# Substitutions in a nanobody designed against an *Amycolatopsis* SH3 domain-containing protein

The target was an SH3 domain-containing protein from *Amycolatopsis*.

Target sequence: MDCSHPHSNKDSASGRTTTVLRYRTGPQNNCTALGQAARGTLIYYHCWTSGESVGGVSTWTWGRVAGTQHEGWFSDKYLDDGGSTKKC

Starting nanobody, numbered sequentially: QVQLVESGGGLVQAGDSLTLSCAASGRTDIIKVSGWFRQHPGKEREFVASIIHFIDSTYYADSVKGRFTISRDDVKNMVYLQMNSLKPEDTAVYYCAARRIKFFSPSPSAYNYWGQGTQVTVSS

Here is the predicted structure of the unmutated complex.
């Protein structure tokens, strides 16, 4: 899988990180971390796609950290509602 | 935040079909998984069927596969359980349940919202 996956703003939902969570250039843990969100950080969801399985969860959400312009791929394993429900 | 109301239960004969309905109201946007559970007299609730809203994937207990079908109508906020080829062993109180996390679970403890239940009785 590439570390540059298409995404678009299709979702108006949001959720919070359940742990300190890096967000990345692509939906895999070996992709470059763009930043890190503290536990409980609100993420505005854009869309989800398939990626590396993390703890039995193979979906990732592209989202924006609330209050910032920082965006990236978050593993759905660590989003409190499991991430976006709109496919990218 | 979410209310679930089942309907469609009743007394039927073995071999009959029956459709249960579950109407959701309130904050329905937070419902990510819908499920049906049933409780036989003196037993714990057991998983029957579920549907994952974002991909419409369905899951069934082995005892009902091929006979029961779960479906949903997103516009009407309705979830259905079509029960065919009913057996006396299907006699139970059936509960609609909803989960706010988008991943499948067969465990009653993973579901956040529950209906009051509807009795299904299958006589021979």

All structures and binding effects described here were computed rather than measured.

## 1. F54Y+K102V

Through F54Y+K102V the binder was modified, and its predicted affinity fell sharply below the baseline, initially the starting design. No reliable pose emerged. Binder Phe54 (CDR2) had packed against target Trp48 and Thr85. Binder Lys102 (CDR3) had formed a salt bridge with target Asp76 and hydrogen bonds to the backbone of Asp81, Gly82 and Ser84. Valine lacks lysine's reach and charge, a plausible but unisolated cause.

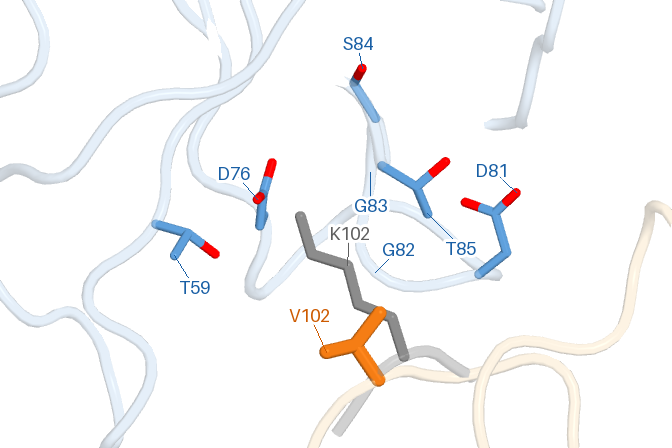
K102V overlaid on the earlier pose near target Asp76 and Gly82, with the old side chain gray, the new orange and target residues blue. Each close-up shows one of several predicted models, with close polar atoms joined by dashes; the text counts only contacts that most of the models share.

## 2. I101N+K102R

The I101N+K102R mutant showed greatly diminished predicted binding and could not be placed reliably. Asparagine made CDR3 position 101 polar where isoleucine had rested against target Asp81. Arginine kept the charge at 102, although its broad guanidinium group may have fitted the lysine's site poorly.

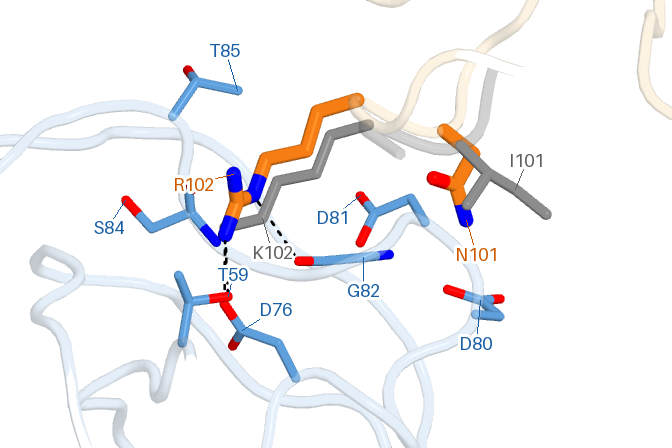
I101N+K102R near target Asp76, Asp80 and Asp81.

## 3. F54L+I55M+R100Q

Carrying F54L+I55M+R100Q, the candidate was probably a much weaker binder than the baseline. Binder Phe54 and Ile55 had both contacted target Trp48, while Arg100 had only grazed Asp80 and Asp81. Losing the aromatic ring or the positive charge could have mattered, but no dependable complex was obtained.

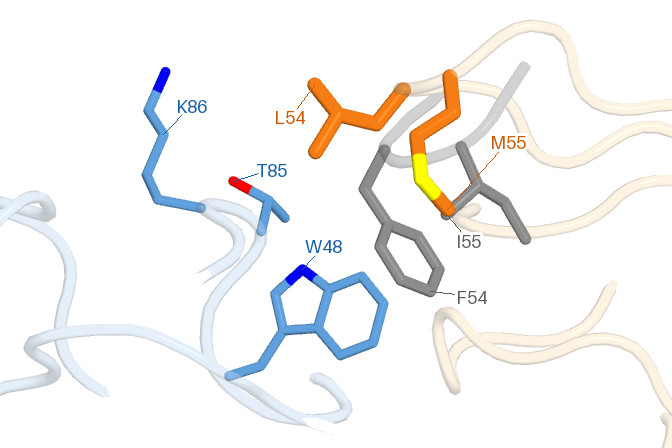
F54L+I55M near target Trp48 and Thr85.

## 4. F103W

The F103W substitution underperformed the baseline by a wide margin in the predictions, leaving the pose unresolved. Binder Phe103 (CDR3) had lain against target Val57, Asp76 and Gly82. The larger indole was apparently not accommodated in this sequence background.

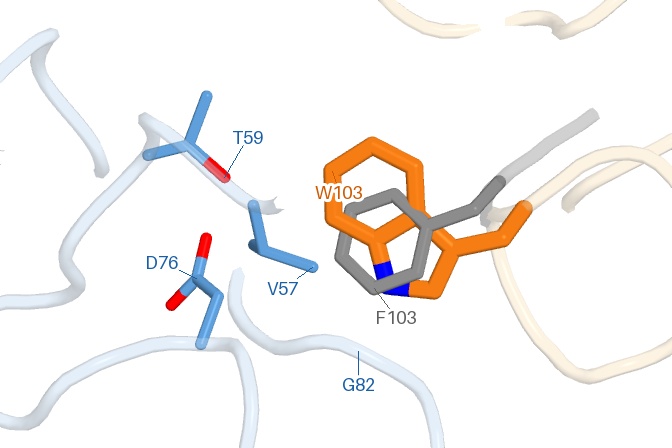
F103W near target Val57, Asp76 and Gly82.

## 5. R99K+I101A+N112E

With R99K+I101A+N112E, computed affinity dropped steeply and no clear pose remained. Of these CDR3 residues, only Ile101 had steadily touched the target, at Asp81. Alanine offered less packing surface, and glutamate added negative charge against an acidic site; either might have contributed.

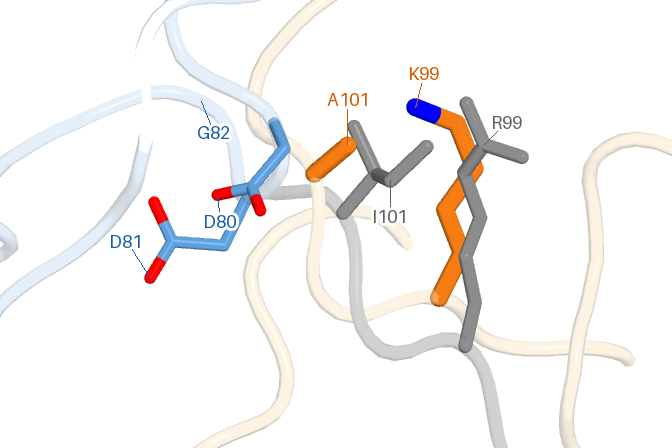
R99K+I101A near target Asp80, Asp81 and Gly82.

## 6. I101M+F103W

For the I101M+F103W mutant, predicted binding was diminished, though less severely than with F103W alone. Flexible methionine replaced the branched residue beside target Asp81, and tryptophan the ring beside Val57. Without a trustworthy pose, the smaller loss could not be explained.

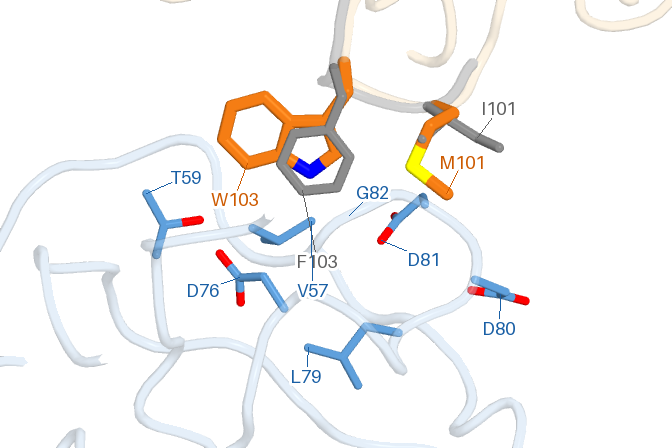
I101M+F103W near target Val57, Asp76 and Asp81.

## 7. K32Y+I101V+F103L

Bearing K32Y+I101V+F103L, the nanobody was expected to bind far more weakly than the baseline. Binder Lys32 (CDR1), which had touched target Thr85, lost its charge, while the side chains facing target Asp81 and Val57 shrank. The pose was uncertain and the effects inseparable.

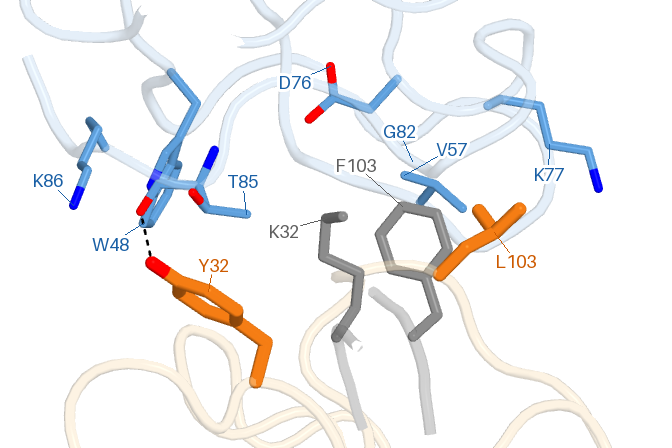
K32Y+F103L near target Val57, Asp76 and Thr85.

## 8. D29Y

D29Y ranked far below the baseline in predicted binding and gave no settled pose. Binder Asp29 (CDR1) had made no persistent contact with the target, so the contacts did not explain the loss.

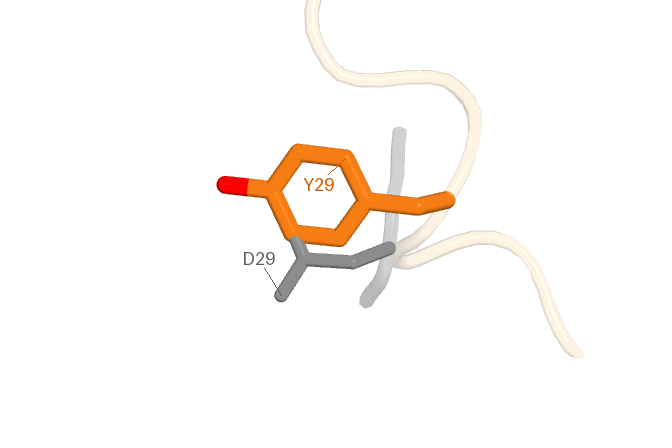
D29Y, with no target residue close enough to be drawn.

## 9. F54K+I55M

When F54K+I55M was introduced, modelled affinity fell markedly, and the binder's position became uncertain. Both original residues had packed on target Trp48. A flexible, charged lysine was presumably a poor replacement for a flat ring there, although the methionine's share was unknown.

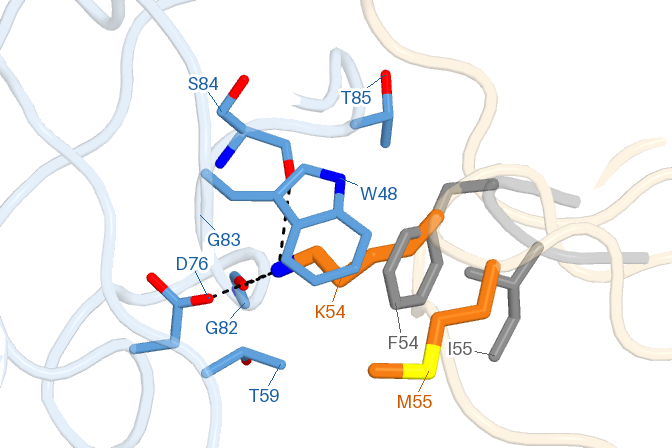
F54K+I55M near target Trp48, Thr59 and Thr85.

## 10. F54I+K102R

The F54I+K102R mutant had strongly reduced predicted binding, again without a credible complex. It removed the ring beside target Trp48 and enlarged the cation beside target Asp76. As in candidate 2, arginine was not tested alone.

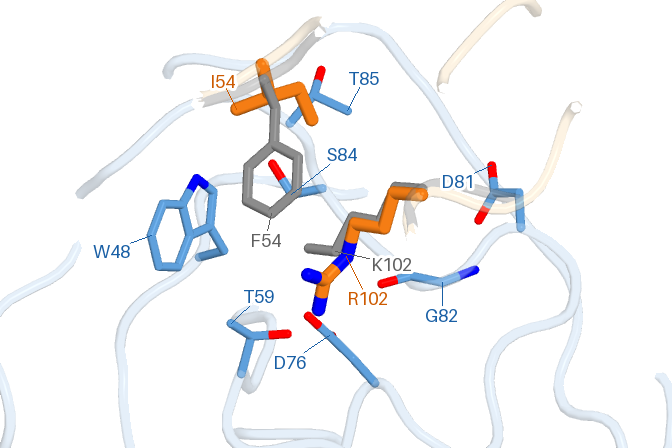
F54I+K102R overlaid on the earlier pose near target Trp48 and Asp76.

## 11. K102M

Carrying K102M, the candidate was probably far weaker than the baseline, and no pose was well supported. Methionine approximates lysine's shape but cannot form a salt bridge with target Asp76 or donate side-chain hydrogen bonds. This single substitution suggested that the ammonium group was central to the interface.

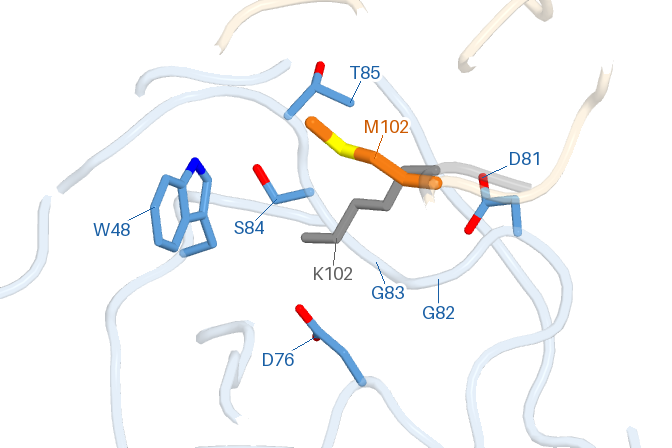
K102M overlaid on the earlier pose near target Asp76, Gly82 and Ser84.

## 12. R100E+F103G

The R100E+F103G pair fell far short of the baseline in the predictions and yielded no firm pose. Glutamate reversed the charge near target Asp80 and Asp81, inviting repulsion, while glycine removed the side chain that had covered target Val57.

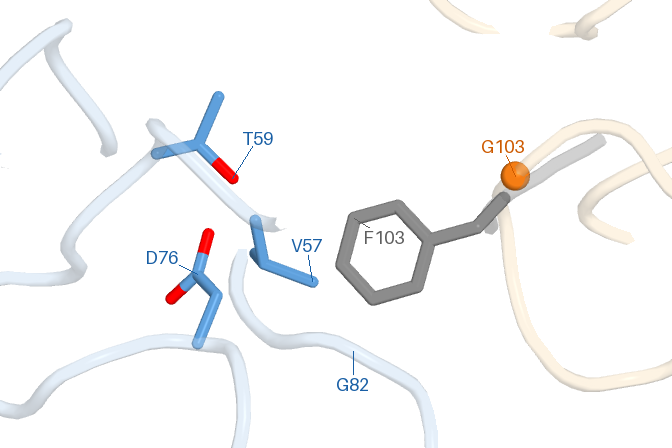
F103G overlaid on the earlier pose near target Val57 and Gly82.

## 13. F54Y+I101R

Through F54Y+I101R, predicted affinity rose, and this candidate became the baseline. Binder Tyr54 retained the packing on target Trp48 and Thr85. Binder Arg101 still lay against target Asp81 and added hydrogen bonds to the backbone of Leu79 and Asp80, although binder Phe103 lost contact with target Asp76. Neither substitution could be credited alone, but the tolerance of tyrosine pointed to K102V as the likelier liability in candidate 1.

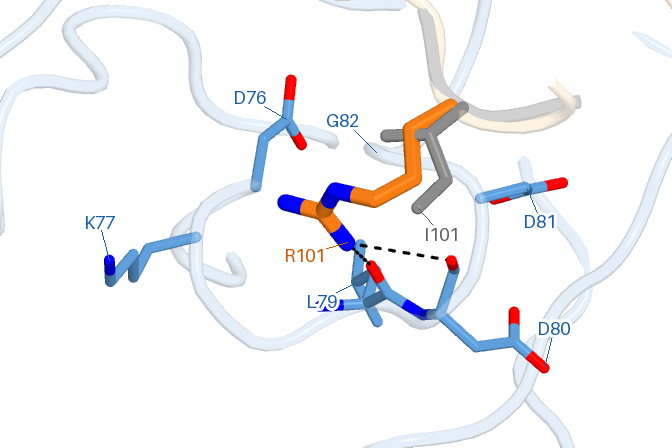
I101R near target Leu79, Asp80 and Asp81.

## 14. Y54T

In the Y54T mutant, computed binding was greatly diminished and the pose became indeterminate. Threonine kept a hydroxyl but gave up the ring that had reached target Trp48 and Thr85, suggesting that this position needed a broad aromatic surface.

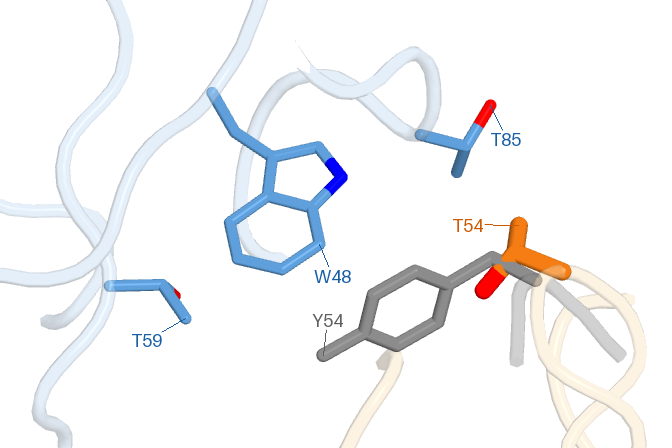
Y54T overlaid on the earlier pose near target Trp48, Thr59 and Thr85.

## 15. R101I+F103W+P106S

Carrying R101I+F103W+P106S, the candidate was probably a stronger binder than the baseline, which it replaced. The restored Ile101 packed on target Asp81 without arginine's hydrogen bonds. Binder Trp103 kept the contacts with target Val57 and Gly82, and Ser106 (CDR3), like proline, made no lasting contact. Elsewhere, binder Asp29 gained a hydrogen bond to target Ser12, Lys32 a salt bridge to target Asp81, and Ile55 packing on target Trp48.

This sequence differed from candidate 4 only by F54Y and P106S, so one or both apparently made tryptophan acceptable, perhaps by altering how the loops sat.

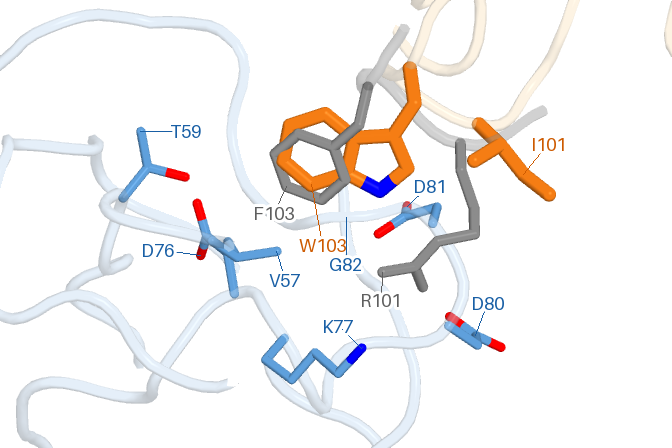
R101I+F103W near target Val57, Asp81 and Gly82.

## 16. I101L

I101L underperformed the baseline in predicted binding. Leucine still packed on target Asp81, but the hydrogen bond from binder Asp29 to target Ser12 disappeared, as did the contact of binder Lys102 with target Gly83. Moving the side-chain branch may have shifted the binder subtly.

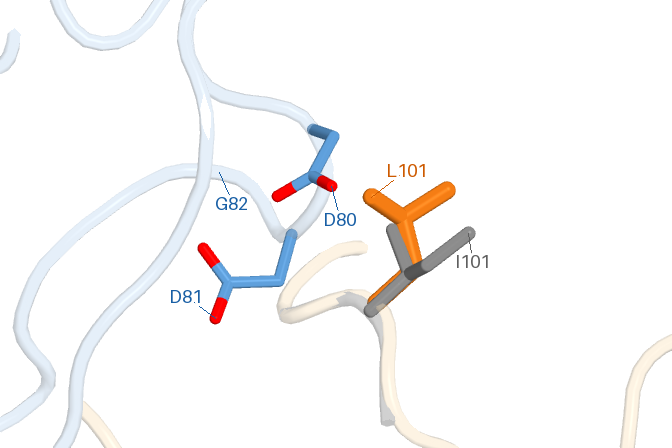
I101L near target Asp80, Asp81 and Gly82.

## 17. I55N

With I55N, predicted affinity rose, and the substitution was retained. Binder Asn55 gave up isoleucine's packing on target Trp48, while binder His53 gained contact with target Thr85. Binder Lys102 again lost target Gly83, so that contact appeared dispensable. A small polar residue may have let CDR2 settle more favorably, although the contacts explained the gain only partly.

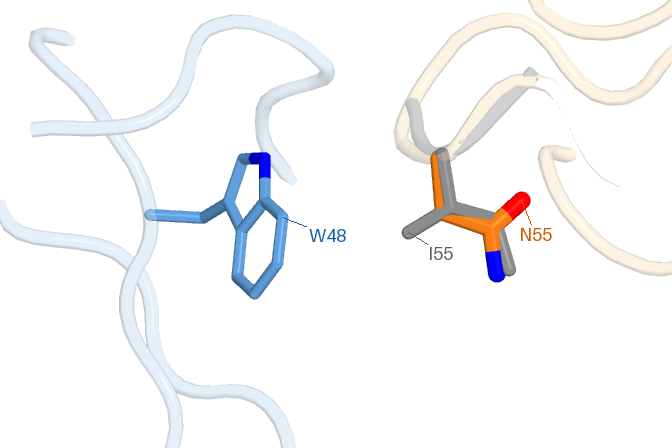
I55N near target Trp48.

## 18. The final design and the target's preferences

Candidate 17 was the best design, with a confidently modelled interface and predicted binding far above that of the start. It carried F54Y+I55N+F103W+P106S.

Final sequence: QVQLVESGGGLVQAGDSLTLSCAASGRTDIIKVSGWFRQHPGKEREFVASIIHYNDSTYYADSVKGRFTISRDDVKNMVYLQMNSLKPEDTAVYYCAARRIKWFSSSPSAYNYWGQGTQVTVSS

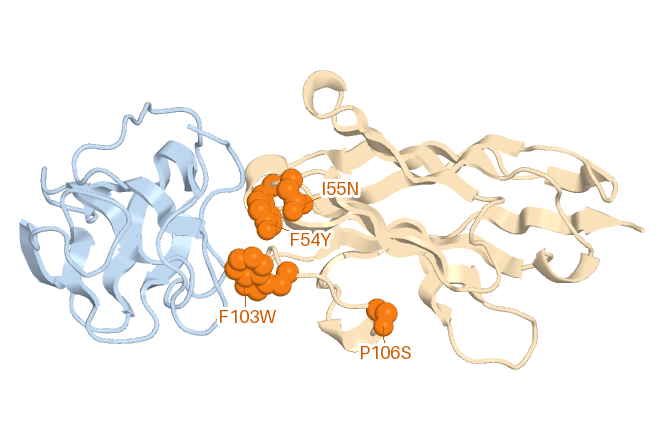
The final complex, with the target pale blue, the binder pale orange and side chains differing from the start shown as orange spheres.

The predictions favored a lysine at binder position 102, pairing with target Asp76 and hydrogen-bonding to the loop backbone from Asp81 to Ser84. They also favored two aromatic residues: one at 54, against target Trp48, Thr59 and Thr85, and one at 103, against target Val57 and Gly82. Tryptophan at 103 was favorable only alongside Tyr54 and Ser106.

At binder position 101, isoleucine was preferred to leucine beside target Asp81, and arginine was also compatible. Position 55 did better with asparagine than with isoleucine. Around this core, binder Asp29 hydrogen-bonded to target Ser12, while binder Lys32 and framework Asp74 formed salt bridges with target Asp81 and Lys86, respectively.

The predictions argued against replacing binder Lys102, removing the ring at 54 or placing tyrosine at 29. Non-aromatic residues at 103 and added acidic residues in CDR3 also appeared unfavorable, although these were tested only in combinations.